An exposed β-strand edge poses a double chemical problem: its backbone offers hydrogen bonds to a partner strand, but that partner's side chains must also fit the aromatic and polar groups on either side. The target here, an SCP domain-containing protein from Planctomycetaceae, presented such an edge.

Target sequence: MNSSRIWFAIILTTLYFIPDIARSEKVPEIPAKMSDVEKLLIDKTNQYRKSNKLNLLSSDSKLNQAAGNHAAVMIQTNNFSHQAGNTNPSDRVEQAGYRWYFVAENIAWRIGDNQMTDDQLAEAILQQWINSPSHNQNLLAKLANQCGVSITYDGNSGRTYIVMLYARPRN

Starting minibinder, 69 residues: MKKKLEKLIEKSKKNKTELRIEYKGKLYVYDFEKEEFIEDNSKTVISSAVYALDDDKPQISTIFLNIKD

Predicted complex (target, then binder):
């Protein structure tokens, strides 16, 4: 959990500089385990999908890695975008070794959640996306059968960044 | 910067995406009817995107830009 963020030591705040940090990084290690709040968000998403008569999503380690890497890039570049680091979501899952057929991505940053329990935070994230038609469409994507998630706190901005991927692999 | 922001406003209008900025620690959302940025007291920004194998035109819900002095 803590070692992956060390390798991105430079934060650039100018509009003209977006570093290319994704290509040559070898772990030192895979993100070890999902946090409790990340697991809760998946579980709540699946409860919501089940209530809408959809299949459940299984978490995938390559999708989790792609989500975590994107959160890190958005933080390091101060660029909240699906294209931070000059990649789009499908590029990032492919770079993590996921052969995709379908990819959807919901992202958020939030401030002021430090008083919330993990359950409250996961619920707040989910409800925010449910209440947005385009995000809700991704939560309920019929093509998706797998997911990945990163919920990452940035102490410099005080923001919590959320990246969730909904995907289907290509055979 | 002014030309870059004007291009983003035009792109957001054409694509029906939301345009939000952060300036001096405050958040703003562009009101296309009033043609101005309105301060938004929410403490969050969200965006969504969809990519399919045969689709070269992703759908993105929000453009967010951090503006420096």
């Amino acid at each position: 959990m803590n070692s992956s963020r060390i390798w991105f030591a430079i934060i650039l705040t100018t509009l003209y500089f977006i570093p290319d940090i994704a290509r040559s990084e070898k772990v030192p290690e895979i993100p070890a385990k999902m946090s409790d709040v990340e697991k809760l968000l998946i579980d709540k998403t699946n409860q919501y999908r089940k209530s809408n008569k959809l299949n459940l999503l299984s978490s995938d380690s390559k999708l989790n890695q792609a989500a975590g890497n994107h959160a890190a890039v958005m933080i390091q570049t101060n660029n909240f975008s699906h294209q931070a680091g000059n990649t789009n979501p499908s590029d990032r899952v492919e770079q993590a070794g996921y052969r995709w057929y379908f990819v959807a991505e919901n992202i958020a940053w939030r401030i002021g959640d430090n008083q919330m329990t993990d359950d409250q935070l996961a619920e707040a994230i989910l409800q925010q996306w449910i209440n947005s038609p385009s995000h809700n469409q991704n939560l309920l994507a019929k093509l998706a059968n797998q997911c990945g998630v990163s919920i990452t706190y940035d102490g410099n901005s005080g923001r919590t960044y959320i990246v969730m991927l909904y995907a289907r692999p290509r055979n | 910067m002014k030309k870059k922001l004007e291009k983003l406003i035009e792109k957001s209008k054409k694509n029906k995406t939301e345009l939000r900025i952060e300036y001096k620690g405050k958040l703003y959302v562009y009101d296309f009817e009033k043609e101005e940025f309105i301060e938004d007291n929410s403490k969050t920004v969200i965006s969504s995107a969809v990519y399919a194998l045969d689709d070269d035109k992703p759908q993105i819900s929000t453009i967010f830009l951090n503006i420096k002095d």

Every structure and outcome below came from computer prediction, and none was measured in an experiment.

In the starting model, the binder's fourth strand, T44 to Y51, ran along the target's edge and paired with the backbone of target V103, E105, I107 and W109. Each trial was made on the current lead, the best design up to that point, and compared with it.

## Trial 1: V45F

Predicted affinity fell sharply with V45F. Binder V45, in the pairing strand, had rested against target F80 and W109 while hydrogen bonding to the W109 backbone. With phenylalanine, the binder could not be placed reliably. The ring may have been too bulky to let the strands meet, and valine stayed.

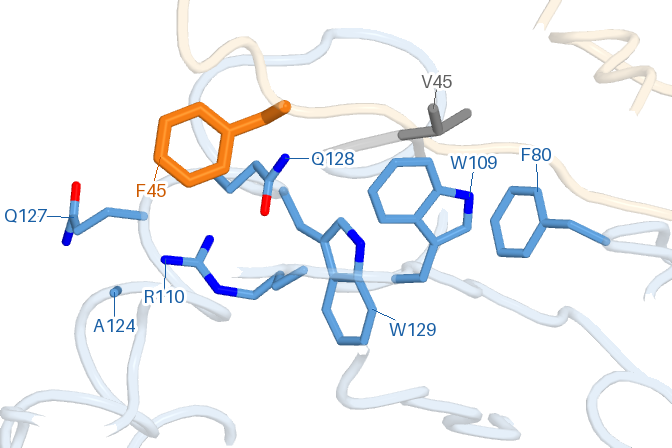
V45F overlaid on the earlier pose, with the old side chain gray, the new one orange and target residues, including F80 and W109, blue. In every panel, a dashed line is a polar contact in that particular model; a bond that most other predictions lack is treated as absent in the text.

## Trial 2: E22D

E22D, in the binder's first strand, was predicted to weaken binding greatly. The glutamate had formed a salt bridge with target R159. Aspartate keeps the charge but is a methylene shorter, so it perhaps could not reach, although the variant gave no dependable structure to confirm this.

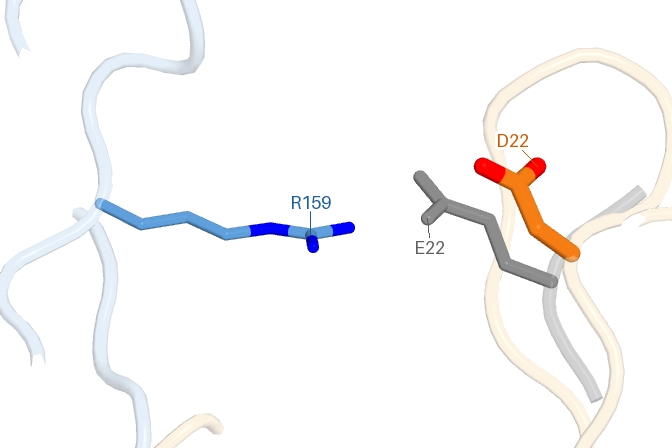
E22D overlaid on the earlier pose, beside target R159.

## Trial 3: S48Q

Computed binding went down with S48Q. Binder S48, midway along the pairing strand, had lain against target S134 and H135 and hydrogen bonded to S134, while its backbone bonded to target H82 and H135. The variant's position was uncertain, but glutamine was plausibly too long for this close polar arrangement.

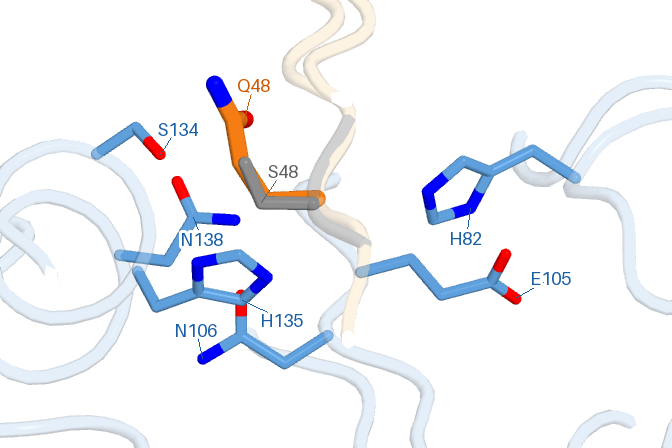
S48Q among target H82, S134, H135 and N138.

## Trial 4: S47I

With S47I, predicted affinity was far lower. Binder S47 had hydrogen bonded to target H82, touched both H82 and I107, and paired with the I107 backbone. No convincing complex emerged with isoleucine, which removes the hydroxyl and adds branched bulk. Either change could have been responsible.

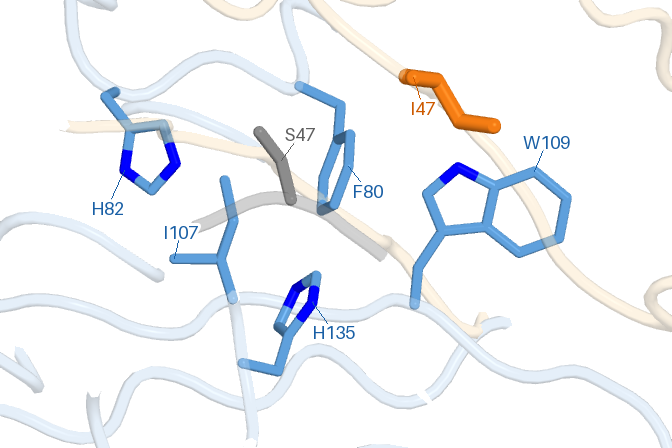
S47I overlaid on the earlier pose, near target H82, I107 and H135.

## Trial 5: L27V

L27V left predicted affinity about the same. From the binder's second strand, leucine and valine both reached target W109, suggesting that this contact tolerated a shorter hydrophobic side chain. The substitution was not kept, and the starting design remained the current lead.

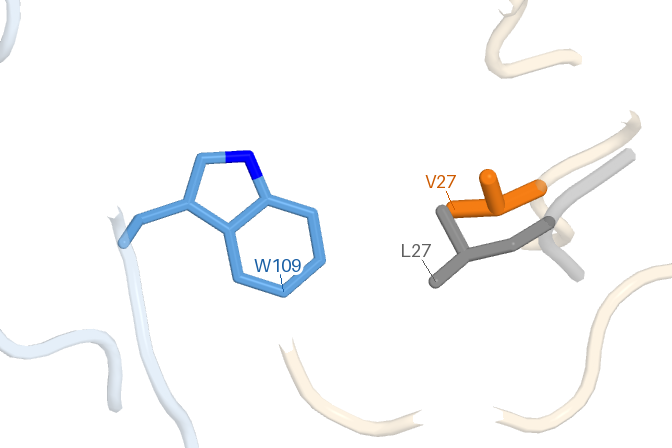
L27V beside target W109.

## Trial 6: I46K and K68T

Together, I46K and K68T were predicted to impair binding. Binder I46 had nestled among target A108, Q128, W129 and H135, whereas binder K68, in a loop, only grazed target N78. The variant had no reliable placement. Partly burying a charge at position 46 was a plausible cost, but neither substitution was tested alone.

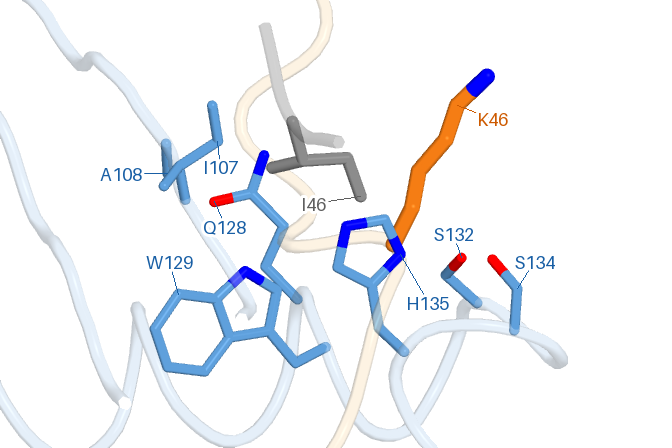
I46K overlaid on the earlier pose, among target A108, Q128, W129 and H135.

## Trial 7: V45A

Computed binding went down steeply with V45A. Alanine removed the branches that had met target F80 and W109, and the binder's position became uncertain. Since phenylalanine had also fared badly, this site appeared to need a close size match, perhaps along with valine's preference for β-strands.

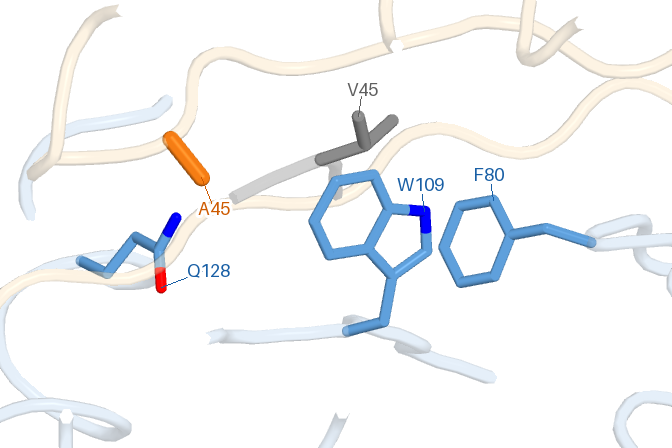
V45A overlaid on the earlier pose, near target F80, W109 and Q128.

## Trial 8: I46Q and L53P

Predicted affinity rose when I46Q and L53P were combined, and this design became the current lead. Binder Q46 still lay against target A108, Q128 and H135, giving up packing with W129 but adding a hydrogen bond to Q128. In the loop after the pairing strand, binder P53 kept leucine's contact with target Y101 but lost the W100 contact and the backbone hydrogen bond to Y101.

A neutral amide may have suited the partly polar pocket, and proline may have stiffened the loop. The gain could not be assigned to either alone.

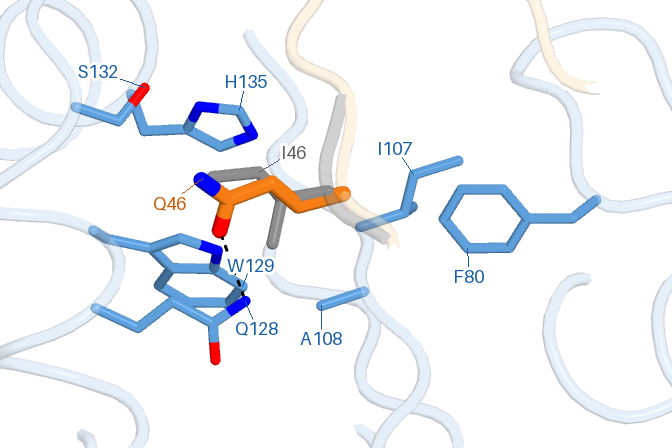
I46Q among target A108, Q128, W129 and H135.

## Trial 9: N66L

N66L was predicted to strengthen binding and was carried forward. In the binder's fifth strand, asparagine had only brushed target N78, whereas leucine settled against it. Elsewhere, binder Y51 gained a contact with target W100, so the benefit may have come from local packing, a small shift of the whole binder, or both.

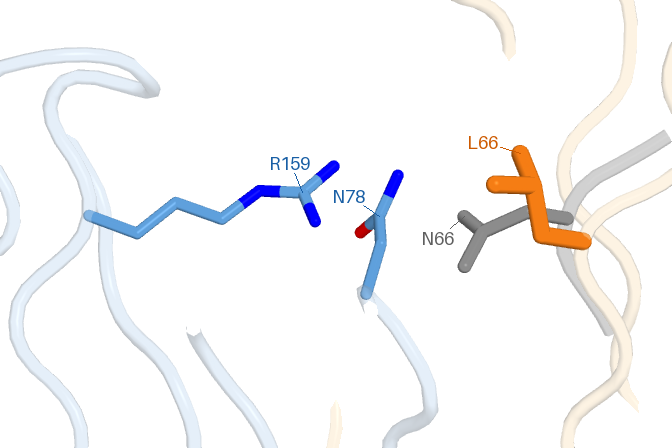
N66L near target N78 and R159.

## Trial 10: Q46V and I60S

Predicted affinity was much lower with Q46V and I60S, and both were dropped. In the current lead, binder Q46 hydrogen bonded to target Q128 and by now also W129, while binder I60 leaned on target H82 from a loop. Valine's side chain cannot make those bonds, and serine offers little surface to a histidine ring. Either loss might have mattered, but the variant's structure was too uncertain to interpret.

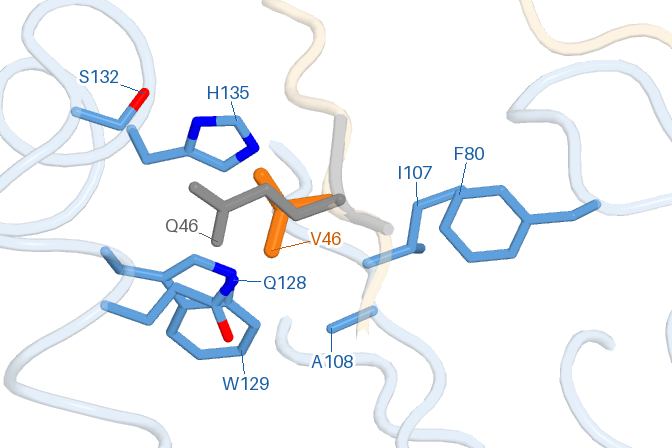
Q46V among target A108, Q128, W129 and H135.

## Trial 11: A52Y

Computed binding went up with A52Y, which joined the current lead. Binder A52, just past the pairing strand, had touched target F102. Tyrosine kept that contact and extended to target L143, probably covering a hydrophobic patch that a methyl group could not span.

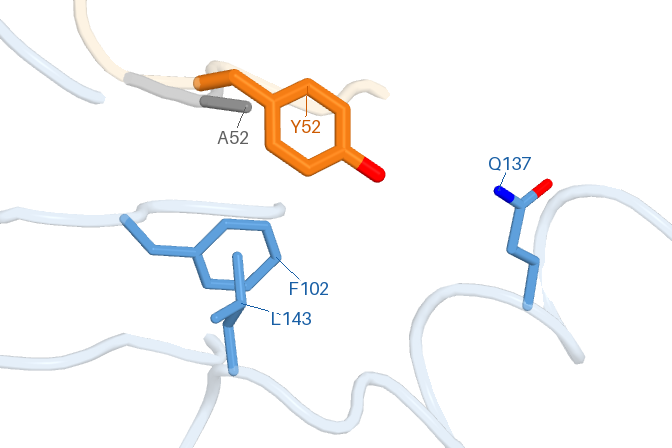
A52Y beside target F102, Q137 and L143.

## Trial 12: R20I

R20I was predicted to impair binding severely and was discarded. Binder R20, in the first strand, had made no lasting contact with the target, and the variant could not be positioned with confidence. The contacts did not explain this result, though an effect on the binder's own fold was possible.

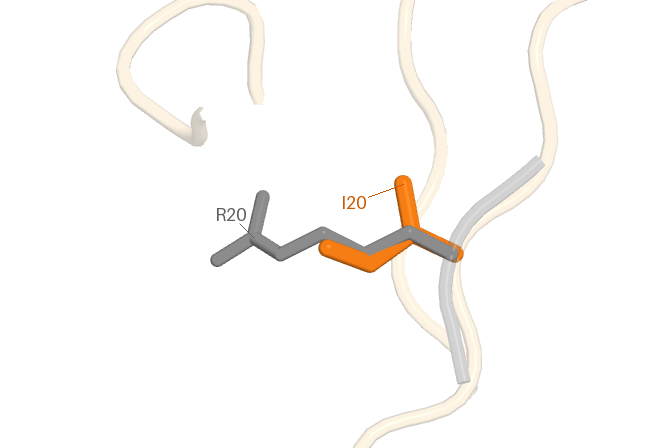
R20I overlaid on the earlier pose, with no target residue close enough to draw.

## Trial 13: A49K

Predicted affinity fell a long way with A49K, so alanine stayed. Like binder A49, the lysine touched target H82 and made backbone hydrogen bonds to target E105 and N138. It also reached target P89 and hydrogen bonded to N88, while binder Y51 picked up target S90.

These added contacts did not account for the loss. One possibility was that confining a long, charged side chain cost more than its interactions returned.

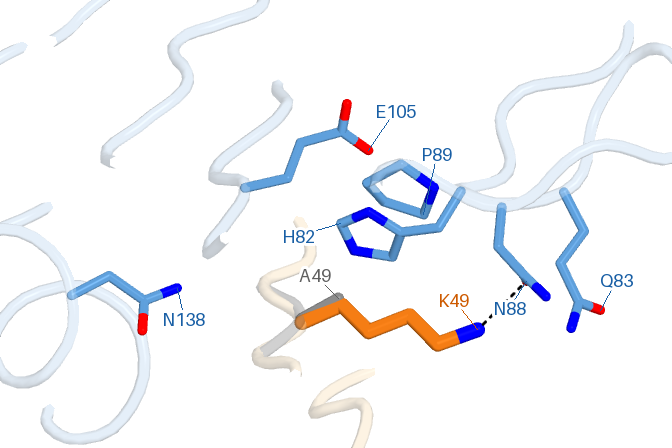
A49K among target H82, N88, P89, E105 and N138.

## Trial 14: S12A

S12A made little difference to computed binding and was not retained. Neither serine nor alanine at this position in the binder's first helix had a persistent contact with the target, which was consistent with the neutral result.

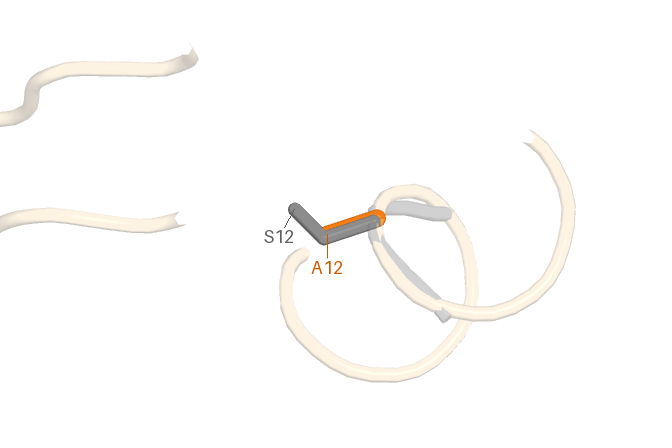
S12A, with no target residue near enough to be shown.

## Trial 15: Y52P and F64Y

With Y52P and F64Y, predicted affinity was essentially unchanged. Binder P52 lost tyrosine's contacts with target F102 and L143 and only skimmed W100 and Y101. Nearby, binder V50 left target A104, binder P53 left target Y101, and binder Y51 lost its hydrogen bond to target N88 while gaining a contact with S90.

In the fifth strand, binder F64 had been touching only target F80, whereas tyrosine reached W109 as well. Gains there may have offset losses around the loop, though the effects were not separated. Neither substitution was kept.

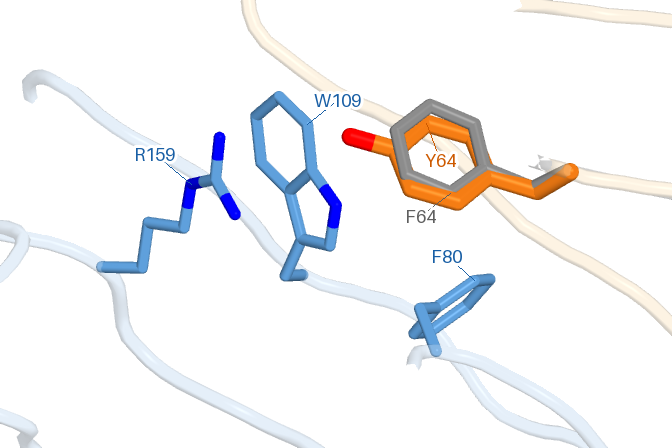
F64Y near target F80, W109 and R159.

## Trial 16: Q59K

Computed binding held about level with Q59K. This binder loop position did not steadily engage the target as either glutamine or lysine, so the added charge apparently found no partner there. The current lead was unchanged.

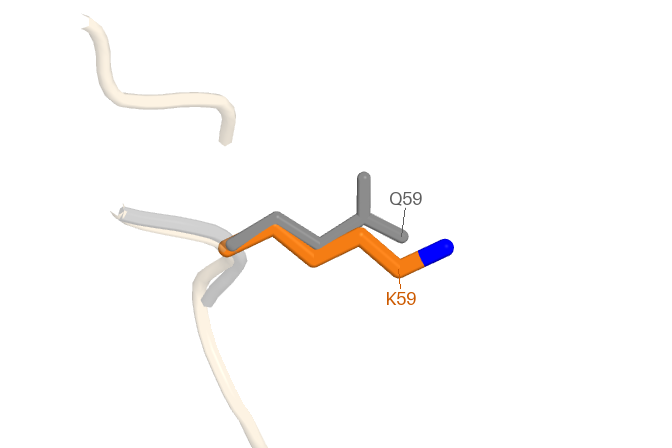
Q59K, with no target residue close enough to appear.

## Trial 17: V45L and A49N

The pair V45L and A49N was predicted to weaken binding greatly. Binder L45 still met target F80 and W109, binder N49 still met target H82, and both kept their backbone hydrogen bonds, so the contacts offered no explanation. Earlier substitutions at both positions had been costly, which hinted at a tight fit, but this trial could not show which change was responsible.

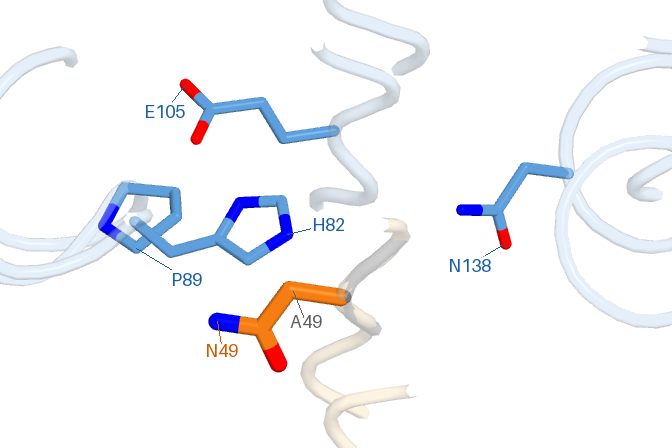
A49N among target H82, P89, E105 and N138.

## The final design

The best design was the one from trial 11, carrying I46Q, A52Y, L53P and N66L. Its predicted affinity was far higher than that of the start, and its interface was modelled with confidence.

Final sequence: MKKKLEKLIEKSKKNKTELRIEYKGKLYVYDFEKEEFIEDNSKTVQSSAVYYPDDDKPQISTIFLLIKD

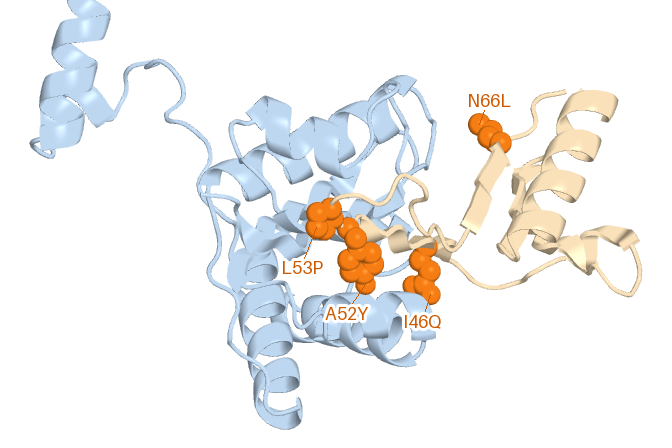
The whole final complex, with the target pale blue, the binder pale orange and side chains that differ from the start as orange spheres.

## What this target wanted from a binder

The predictions favored a strand, binder residues 44 to 51, paired along the target's edge and carrying compact side chains at several points: valine at 45 against target F80 and W109, serines at 47 and 48 beside target H82, S134 and H135, and alanine at 49. At binder position 46 they favored glutamine, which hydrogen bonded to target Q128 and W129, although its gain was seen only together with proline at 53.

Added hydrophobic surface was favored toward the margins, with binder Y52 spanning target F102 and L143. Leucine at binder position 66 also helped, though its contact with target N78 was not evident in the final model. Glutamate was preferred to aspartate at binder position 22, opposite target R159, while binder L27, I60 and F64 gave nonpolar support to target W109, H82 and F80, respectively.

The predictions argued against resizing binder V45, enlarging S47, S48 or A49, and shortening E22. Lysine or valine at 46 and serine at 60 were suspect, but only on evidence from paired substitutions. They also favored keeping binder R20, whose replacement by isoleucine was costly even though it had no regular partner on the target.